The target was an NTP pyrophosphohydrolase from Actinomycetaceae, possibly a single domain of it.

Target sequence: MTVEIRVTHEDNSYEQYAVAREPVADPEAWTTVSWDNGGAEPFTIQVHPEEVFTGEQAVPVFRAYIEDGTLPPADLLRRLDI

Starting antibody Fv, with heavy (H:) and light (L:) chains each numbered sequentially: VH: DVQLQESGPGLVKPSQSLSLTCSVTGYSIDSFDTWNWIRQFPGNKLEWMGYISSSGNTYYNPSLKNRVSITRDTSKNQFFLKLNSVTAEDTARYYCTRLGLTDTYWGQGTLVTVSA VL: DIVMTQSQKFMSTSVGDRVSITCKASQNVGYNVAWYQQKPGQSPKLLIYSASNRATGVPDRFTGSGSGTDFTLTINNMKSEDLADYFCQQSFSLPYTFGAGTKLELK

Predicted structure:
Amino acid sequence: MTVEIRVTHEDNSYEQYAVAREPVADPEAWTTVSWDNGGAEPFTIQVHPEEVFTGEQAVPVFRAYIEDGTLPPADLLRRLDI
Amino acid sequence: DVQLQESGPGLVKPSQSLSLTCSVTGYSIDSFDTWNWIRQFPGNKLEWMGYISSSGNTYYNPSLKNRVSITRDTSKNQFFLKLNSVTAEDTARYYCTRLGLTDTYWGQGTLVTVSA
Amino acid sequence: DIVMTQSQKFMSTSVGDRVSITCKASQNVGYNVAWYQQKPGQSPKLLIYSASNRATGVPDRFTGSGSGTDFTLTINNMKSEDLADYFCQQSFSLPYTFGAGTKLELK
């Protein structure tokens, strides 16, 4: 799975970020993550290997946000162009 | 409120090791985060030395050529810097930091002088 | 290593002026640039994250712009409390690196 966060500002503008578990070692290295939604073709995205989580690995990210109100450190975030 | 505080000897002799402690209050170092050491030389140049993640993985600046290690003690909510084989060029103010996306926390910094 | 170049080490300014501080990365860093303010005897404070977003509590006279390799911090309506050192920092790839800083001083 992948983890994304959205930061929304008062003027309704926003940024969206992919979360990494670890610092990206090679910015040129990409892997494909896909989901089967029952259609003819699965949905796919390109992420860095460090941006792929197990469910157990994702728990600390959500706990920090829910319990402490904290966002991930800047060096584990990649701003998405959307 | 989150606070970071550096402690350790302010004077170290050449060829010895520099050892510093960062004590964190108001926030758990087990939280999903990275815990950094950054130093500032005379003349204000800043150098990222490395960090330890909440999972215990370490990442170091290659410029330090294996002289650096960063460790933690989660039961004390502390993380540590060790820099081996110091020279006068390692004289700097040493900061421990949490570099969050929208908020950052820096300690006050501790001056370490390397002198015979 | 990614080199962050702040070509102006010093900038002379006056209260009320518009000041622009530049930072150039040696390769594409996307939006992964922060700006810090450091006053004498203090730790650096975050002003701008993700190239263009103000950190909590930062006055709206501070604006950041740019992406890729060219970044600018602009101070509109310069105030005396804005006299400080300013650093850019990339967090795109390890090791994370800082510009050498730009010191604002009065004319």

Nothing here was measured experimentally: all structures and binding outcomes were computed predictions.

## Trial 1: H:D33Y + L:Y31F

The H:D33Y + L:Y31F variant was predicted to associate with the target less readily than the starting design, which remained the running best. H:Asp33 in CDR-H1 had only grazed target Pro73, while L:Tyr31 in CDR-L1 had rested against target Arg79. The variant could not be placed reliably on the target, so its contacts offered no explanation.

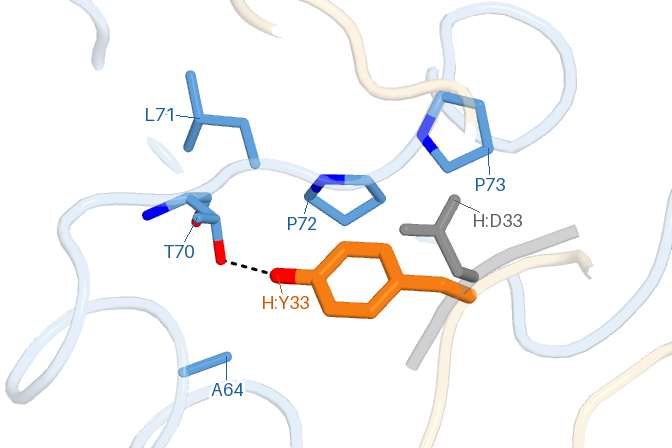
H:D33Y near target Thr70 to Pro73, with the old side chain gray, the new one orange and target residues blue. Throughout, dashed lines are the polar contacts of just the one model drawn; only those that persist from model to model count as bonds in the text.

## Trial 2: H:Y27K + L:S52D

With H:Y27K + L:S52D included, the binder was expected to outbind the running best, and both mutations were carried forward. In CDR-H1, H:Lys27 kept the tyrosine's hydrogen bond to target Thr70 but gave up its packing. In CDR-L2, L:Ser52 had hardly reached target Arg79, whereas L:Asp52 formed a salt bridge with it. That charge pairing plausibly helped, although neither mutation was tested alone.

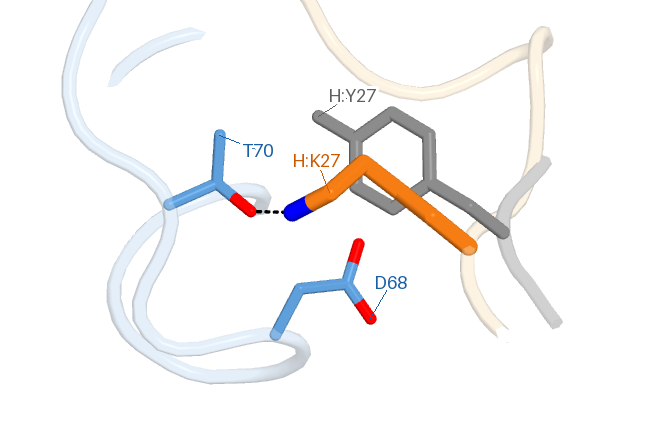
H:Y27K beside target Asp68 and Thr70.

## Trial 3: H:G100M + L:Y31T

For H:G100M + L:Y31T, predicted affinity was lowered relative to the running best. H:Gly100 in CDR-H3 had brushed target Pro73 and Ala74, and methionine instead packed against Thr70 and Leu71. The shorter L:Thr31 scarcely reached Arg79. Despite new contacts elsewhere, H:Arg98 and L:Asn32 lost their hydrogen bonds to the target backbone, suggesting that the added contacts came at the cost of the existing fit.

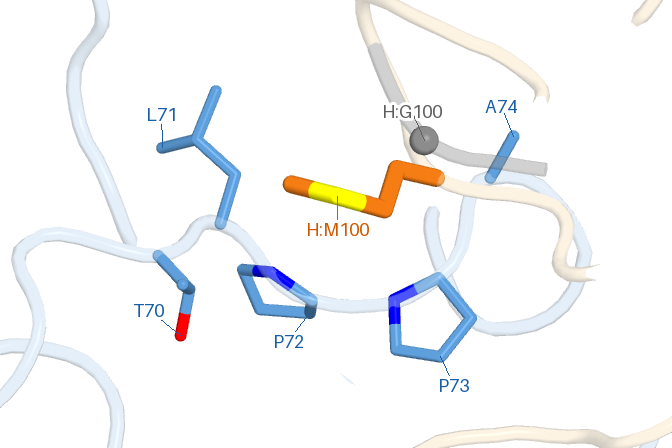
H:G100M alongside target Thr70 to Ala74.

## Trial 4: L:Y31H + L:D52S

The computed binding call for L:Y31H + L:D52S was a loss. L:His31 still lay against target Arg79, as tyrosine had. Returning to L:Ser52, however, removed the salt bridge, and the backbone hydrogen bond between L:Ser50 and Arg79 also disappeared. A looser hold on this arginine was a likely cause.

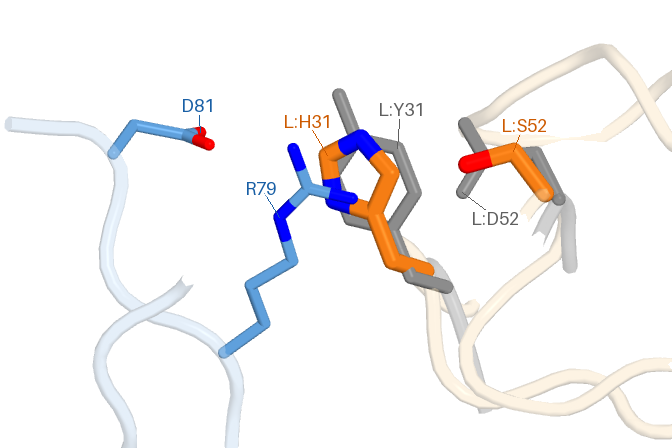
L:Y31H + L:D52S with target Arg79 and Asp81.

## Trial 5: H:Y59F + L:Y31Q

The H:Y59F + L:Y31Q variant was modelled as associating less readily than the running best. H:Tyr59 in CDR-H2 had hydrogen-bonded to target Glu22 and packed against Pro23, but phenylalanine, lacking the hydroxyl, made no lasting contact. L:Gln31 still touched Arg79, although neighbouring L:Asn32 lost its bond to the backbone of target Leu77. Either mutation could have been responsible.

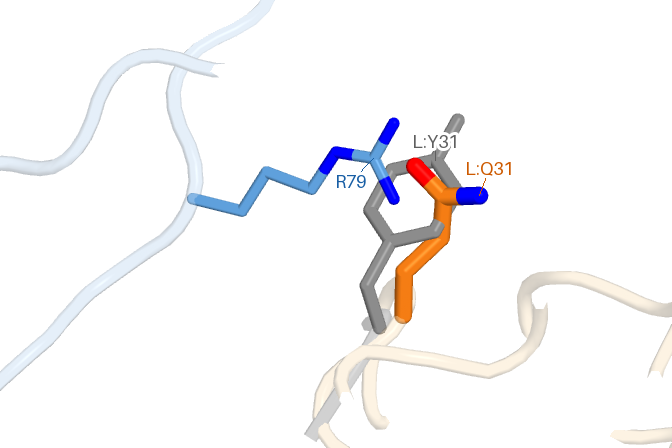
L:Y31Q next to target Arg79.

## Trial 6: H:F32M + L:Y96S

Carrying H:F32M + L:Y96S, the binder was expected to underperform the running best. H:Phe32 in CDR-H1 had spanned a hydrophobic patch, from Pro60 and Val61 on a target helix to Pro72, Pro73 and Leu76 in a loop. Methionine reached only the helix. In CDR-L3, the small L:Ser96 lost tyrosine's packing against target Asp75. Both sites probably benefited from a ring's broad surface.

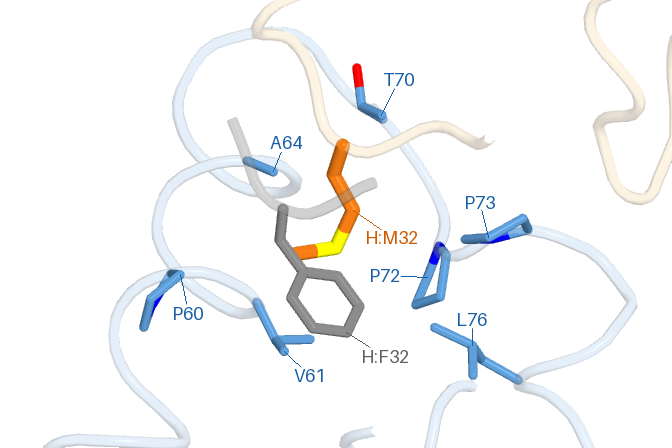
H:F32M among target Pro60, Val61, Pro72, Pro73 and Leu76.

## Trial 7: H:K27Y + H:L99D

With H:K27Y + H:L99D, predicted affinity fell far below that of the running best. H:Leu99 in CDR-H3 had formed a backbone-to-backbone hydrogen bond with target Ala74 and packed against Asp75. Aspartate kept neither contact, and its negative charge may have been unwelcome near Asp75. The restored H:Tyr27 only skimmed Thr70, losing the lysine's hydrogen bond.

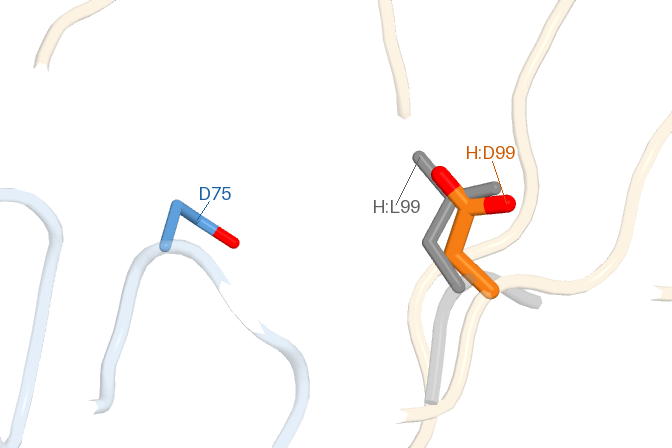
H:L99D near target Asp75.

## Trial 8: H:F32T + H:L99A

The computed call for H:F32T + H:L99A was a large loss. H:Thr32 left the hydrophobic patch and touched target Thr70 instead, while H:Ala99 lost the bond to Ala74 and barely met Asp75. H:Leu101 also came away from target Tyr17. Shrinking two hydrophobic side chains together apparently let the binder slip into a different pose.

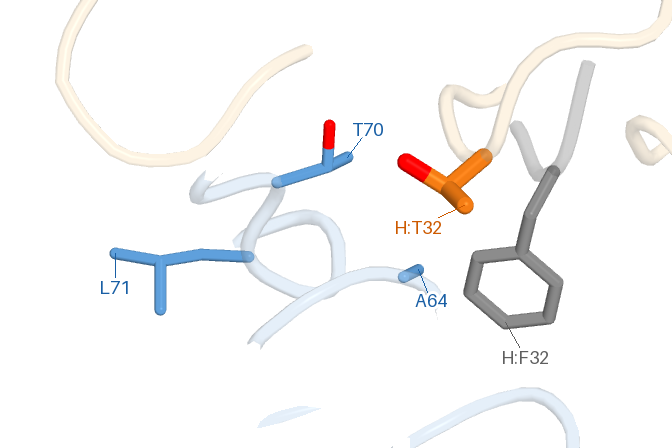
H:F32T near target Ala64, Thr70 and Leu71, with the old binder laid onto the new pose.

## Trial 9: L:Y49F + L:Y96F

The L:Y49F + L:Y96F variant was predicted to associate more readily than the running best and took its place. Each mutation removed a hydroxyl but kept the ring. Framework residue L:49 touched target Tyr17 only lightly before and after, and L:Phe96 preserved the packing against Asp75. Nearby, L:Asn32 and L:Ser91 gained contacts with target Ala74, while H:Tyr59 lost its bond to Glu22. A subtly closer fit was possible, but the mutated residues' own contacts did not explain the gain.

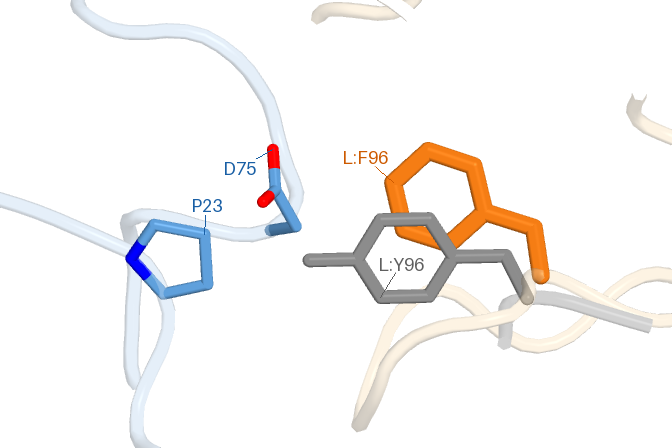
L:Y96F with target Pro23 and Asp75.

## Trial 10: H:N57S + L:D52S

With H:N57S + L:D52S included, the binder was expected to fall short of the running best. H:57 in CDR-H2 had no persistent target contact as either asparagine or serine. L:Ser52 again forfeited the salt bridge to Arg79, and L:Asn32 lost its bond to the Ala74 backbone. This pointed toward the light-chain mutation without isolating it.

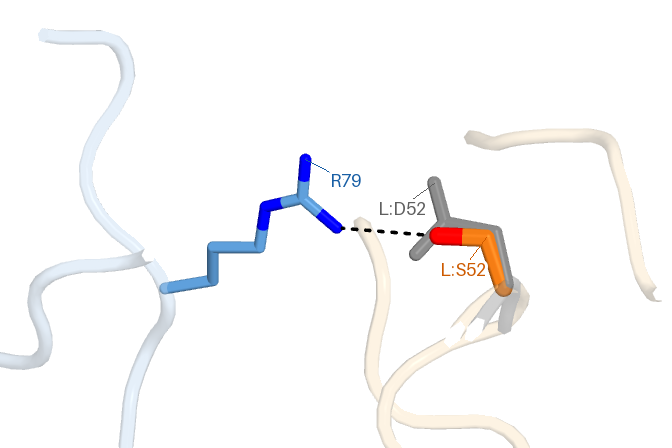
L:D52S beside target Arg79.

## Trial 11: H:T34L + L:S50Y

For H:T34L + L:S50Y, predicted affinity was sharply lowered against the running best. H:Leu34 in CDR-H1 extended threonine's packing on target Pro73 to Pro23 and Leu76. In CDR-L2, L:Tyr50 lay against Tyr17 but lost serine's hydrogen bond to it, along with the backbone bond to Arg79. H:Tyr51 also lost hold of target Asp75. The extra bulk seemed a poor exchange for well-placed polar contacts.

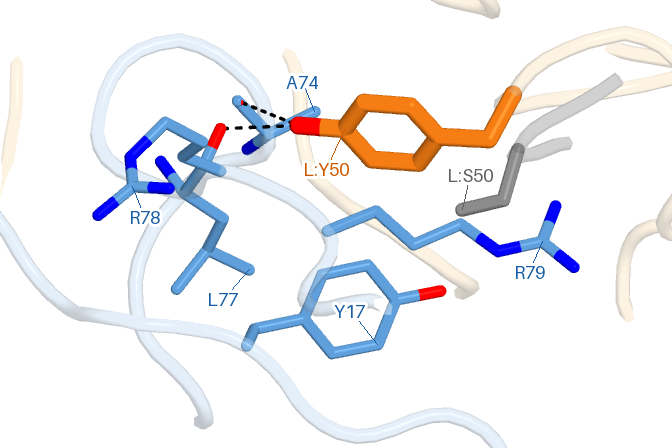
L:S50Y among target Tyr17, Ala74 and Leu77 to Arg79.

## Trial 12: L:Y31F + L:D52S

The modelled binding call for L:Y31F + L:D52S was a loss. L:Phe31 kept the packing against target Arg79 but could not make the hydrogen bond that tyrosine had by then formed with Asp81. L:Ser52 once more lacked the salt bridge. Both mutations removed polar contacts from the same part of the target, and both may have contributed.

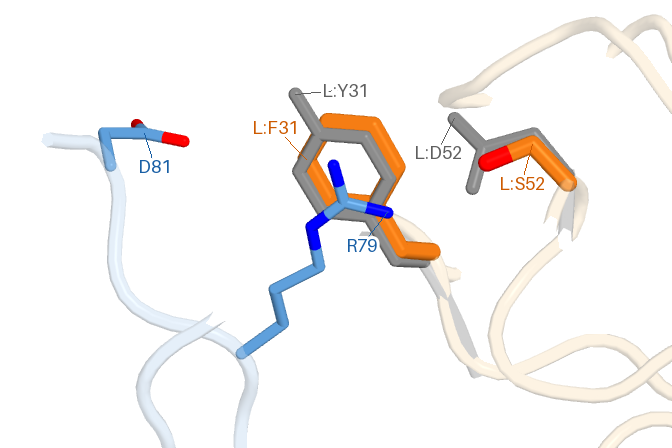
L:Y31F + L:D52S with target Arg79 and Asp81.

## Trial 13: L:D52T + L:S91I

The L:D52T + L:S91I variant was predicted to associate more readily than the running best, and both mutations were kept. L:Thr52 replaced the salt bridge to target Arg79 with a hydrogen bond, so a negative charge was not essential there. In CDR-L3, L:Ile91 packed against Ala74 and Asp75, where serine had met only Ala74. H:Phe32 also gained contacts with target Val19 and Arg21. Fuller packing plausibly outweighed the lost charge pair and H:Tyr51's lost contact with Asp75.

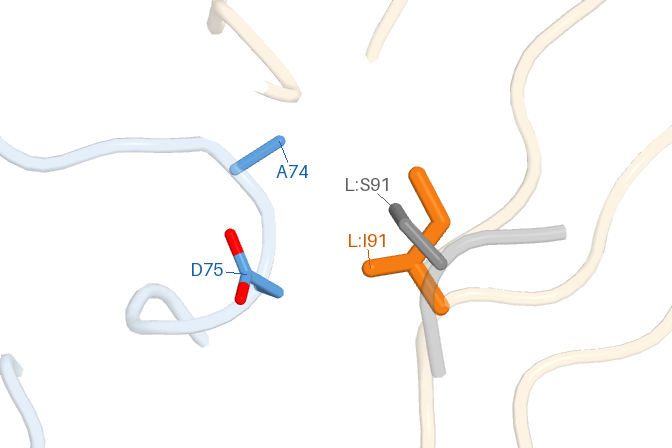
L:S91I against target Ala74 and Asp75.

## Trial 14: H:K27Y + H:L99K

Once H:K27Y + H:L99K was included, the binder was expected to underperform the running best by a wide margin. H:Lys99 formed a salt bridge with target Asp75 but lost leucine's backbone bond to Ala74. H:Tyr27 gave up the lysine's contacts with Asp68 and Thr70. Acidic, small and basic replacements at H:99 had all lost the Ala74 bond, suggesting that leucine's fit mattered more than charge, though each came with a second mutation.

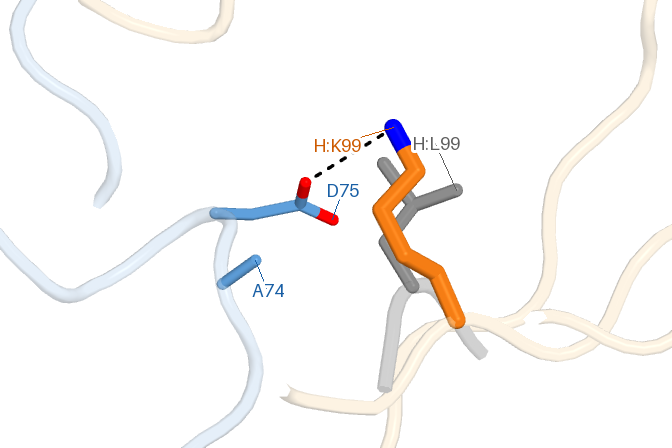
H:L99K near target Ala74 and Asp75.

## Trial 15: L:T52S + L:L94I

With L:T52S + L:L94I, predicted affinity dropped well below that of the running best. L:Ser52 retained the hydrogen bond to target Arg79 this time. L:Leu94 in CDR-L3 had lain along the target loop from Pro23 to Ala25, bonding backbone to backbone with Val24, but isoleucine kept only the Pro23 contact. Its branch close to the backbone may have prevented the same snug approach.

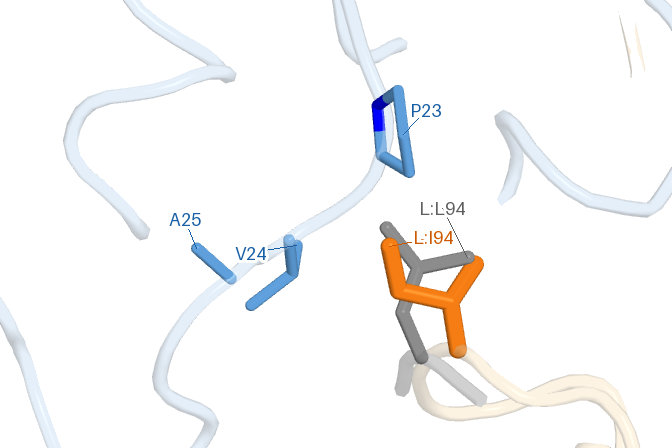
L:L94I along target Pro23, Val24 and Ala25.

## Trial 16: L:G30I + L:S93P

The computed call for L:G30I + L:S93P was a loss relative to the running best. L:30 in CDR-L1 made no stable target contact as glycine or isoleucine. L:Ser93 had packed against target Val24 and Pro27, and proline lost both. Introducing proline and replacing glycine each restrict the backbone, so either could have reshaped its loop.

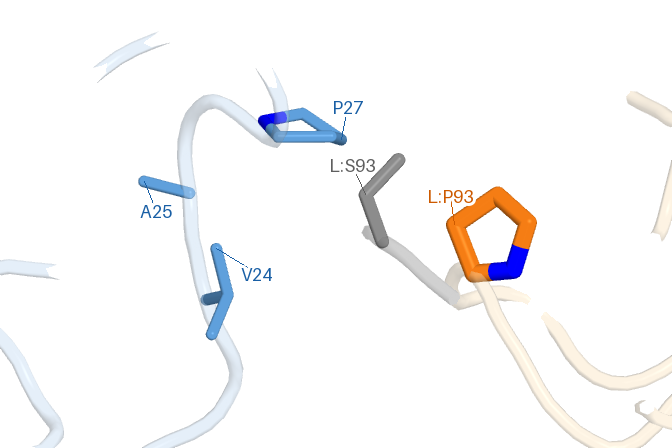
L:S93P near target Val24, Ala25 and Pro27.

## The overall best design

The design from trial 13 was the overall best, carrying H:Y27K + L:Y49F + L:S52T + L:S91I + L:Y96F. It was predicted to bind far better than the starting design, with a confidently modelled interface.

Final sequence: VH: DVQLQESGPGLVKPSQSLSLTCSVTGKSIDSFDTWNWIRQFPGNKLEWMGYISSSGNTYYNPSLKNRVSITRDTSKNQFFLKLNSVTAEDTARYYCTRLGLTDTYWGQGTLVTVSA VL: DIVMTQSQKFMSTSVGDRVSITCKASQNVGYNVAWYQQKPGQSPKLLIFSATNRATGVPDRFTGSGSGTDFTLTINNMKSEDLADYFCQQIFSLPFTFGAGTKLELK

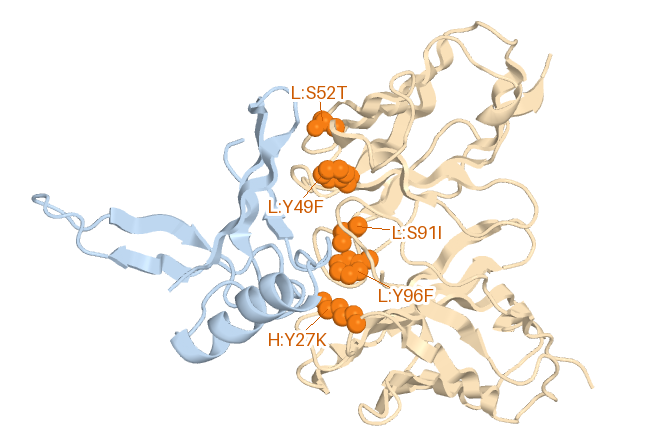
The whole final complex, with the target pale blue, the binder pale orange and side chains that differ from the start as orange spheres.

## What the predictions favored

Because mutations came in pairs, each single-position preference was an inference. Around the target loop from Pro72 to Leu76, the predictions favored well-fitted hydrophobic side chains: an aromatic H:Phe32 bridging to Pro60 and Val61, H:Leu99 with its backbone bond to Ala74, and L:Ile91 and L:Phe96 packing by Asp75. Leucine at L:94 and serine at L:93 suited the loop from Pro23 to Pro27.

Elsewhere they favored polar partners: H:Lys27 by Asp68 and Thr70, a small L:Ser50 bonding to Tyr17, and threonine or aspartate at L:52 engaging Arg79. No variant that replaced L:Tyr31, beside that arginine, improved predicted binding.

The predictions argued against shrinking H:Phe32 or L:96, replacing H:Leu99, adding bulk at H:100 or at H:34 and L:50 together, and placing proline at L:93 or isoleucine at L:94. New packing, or even a new salt bridge, generally failed to compensate when existing backbone hydrogen bonds were lost.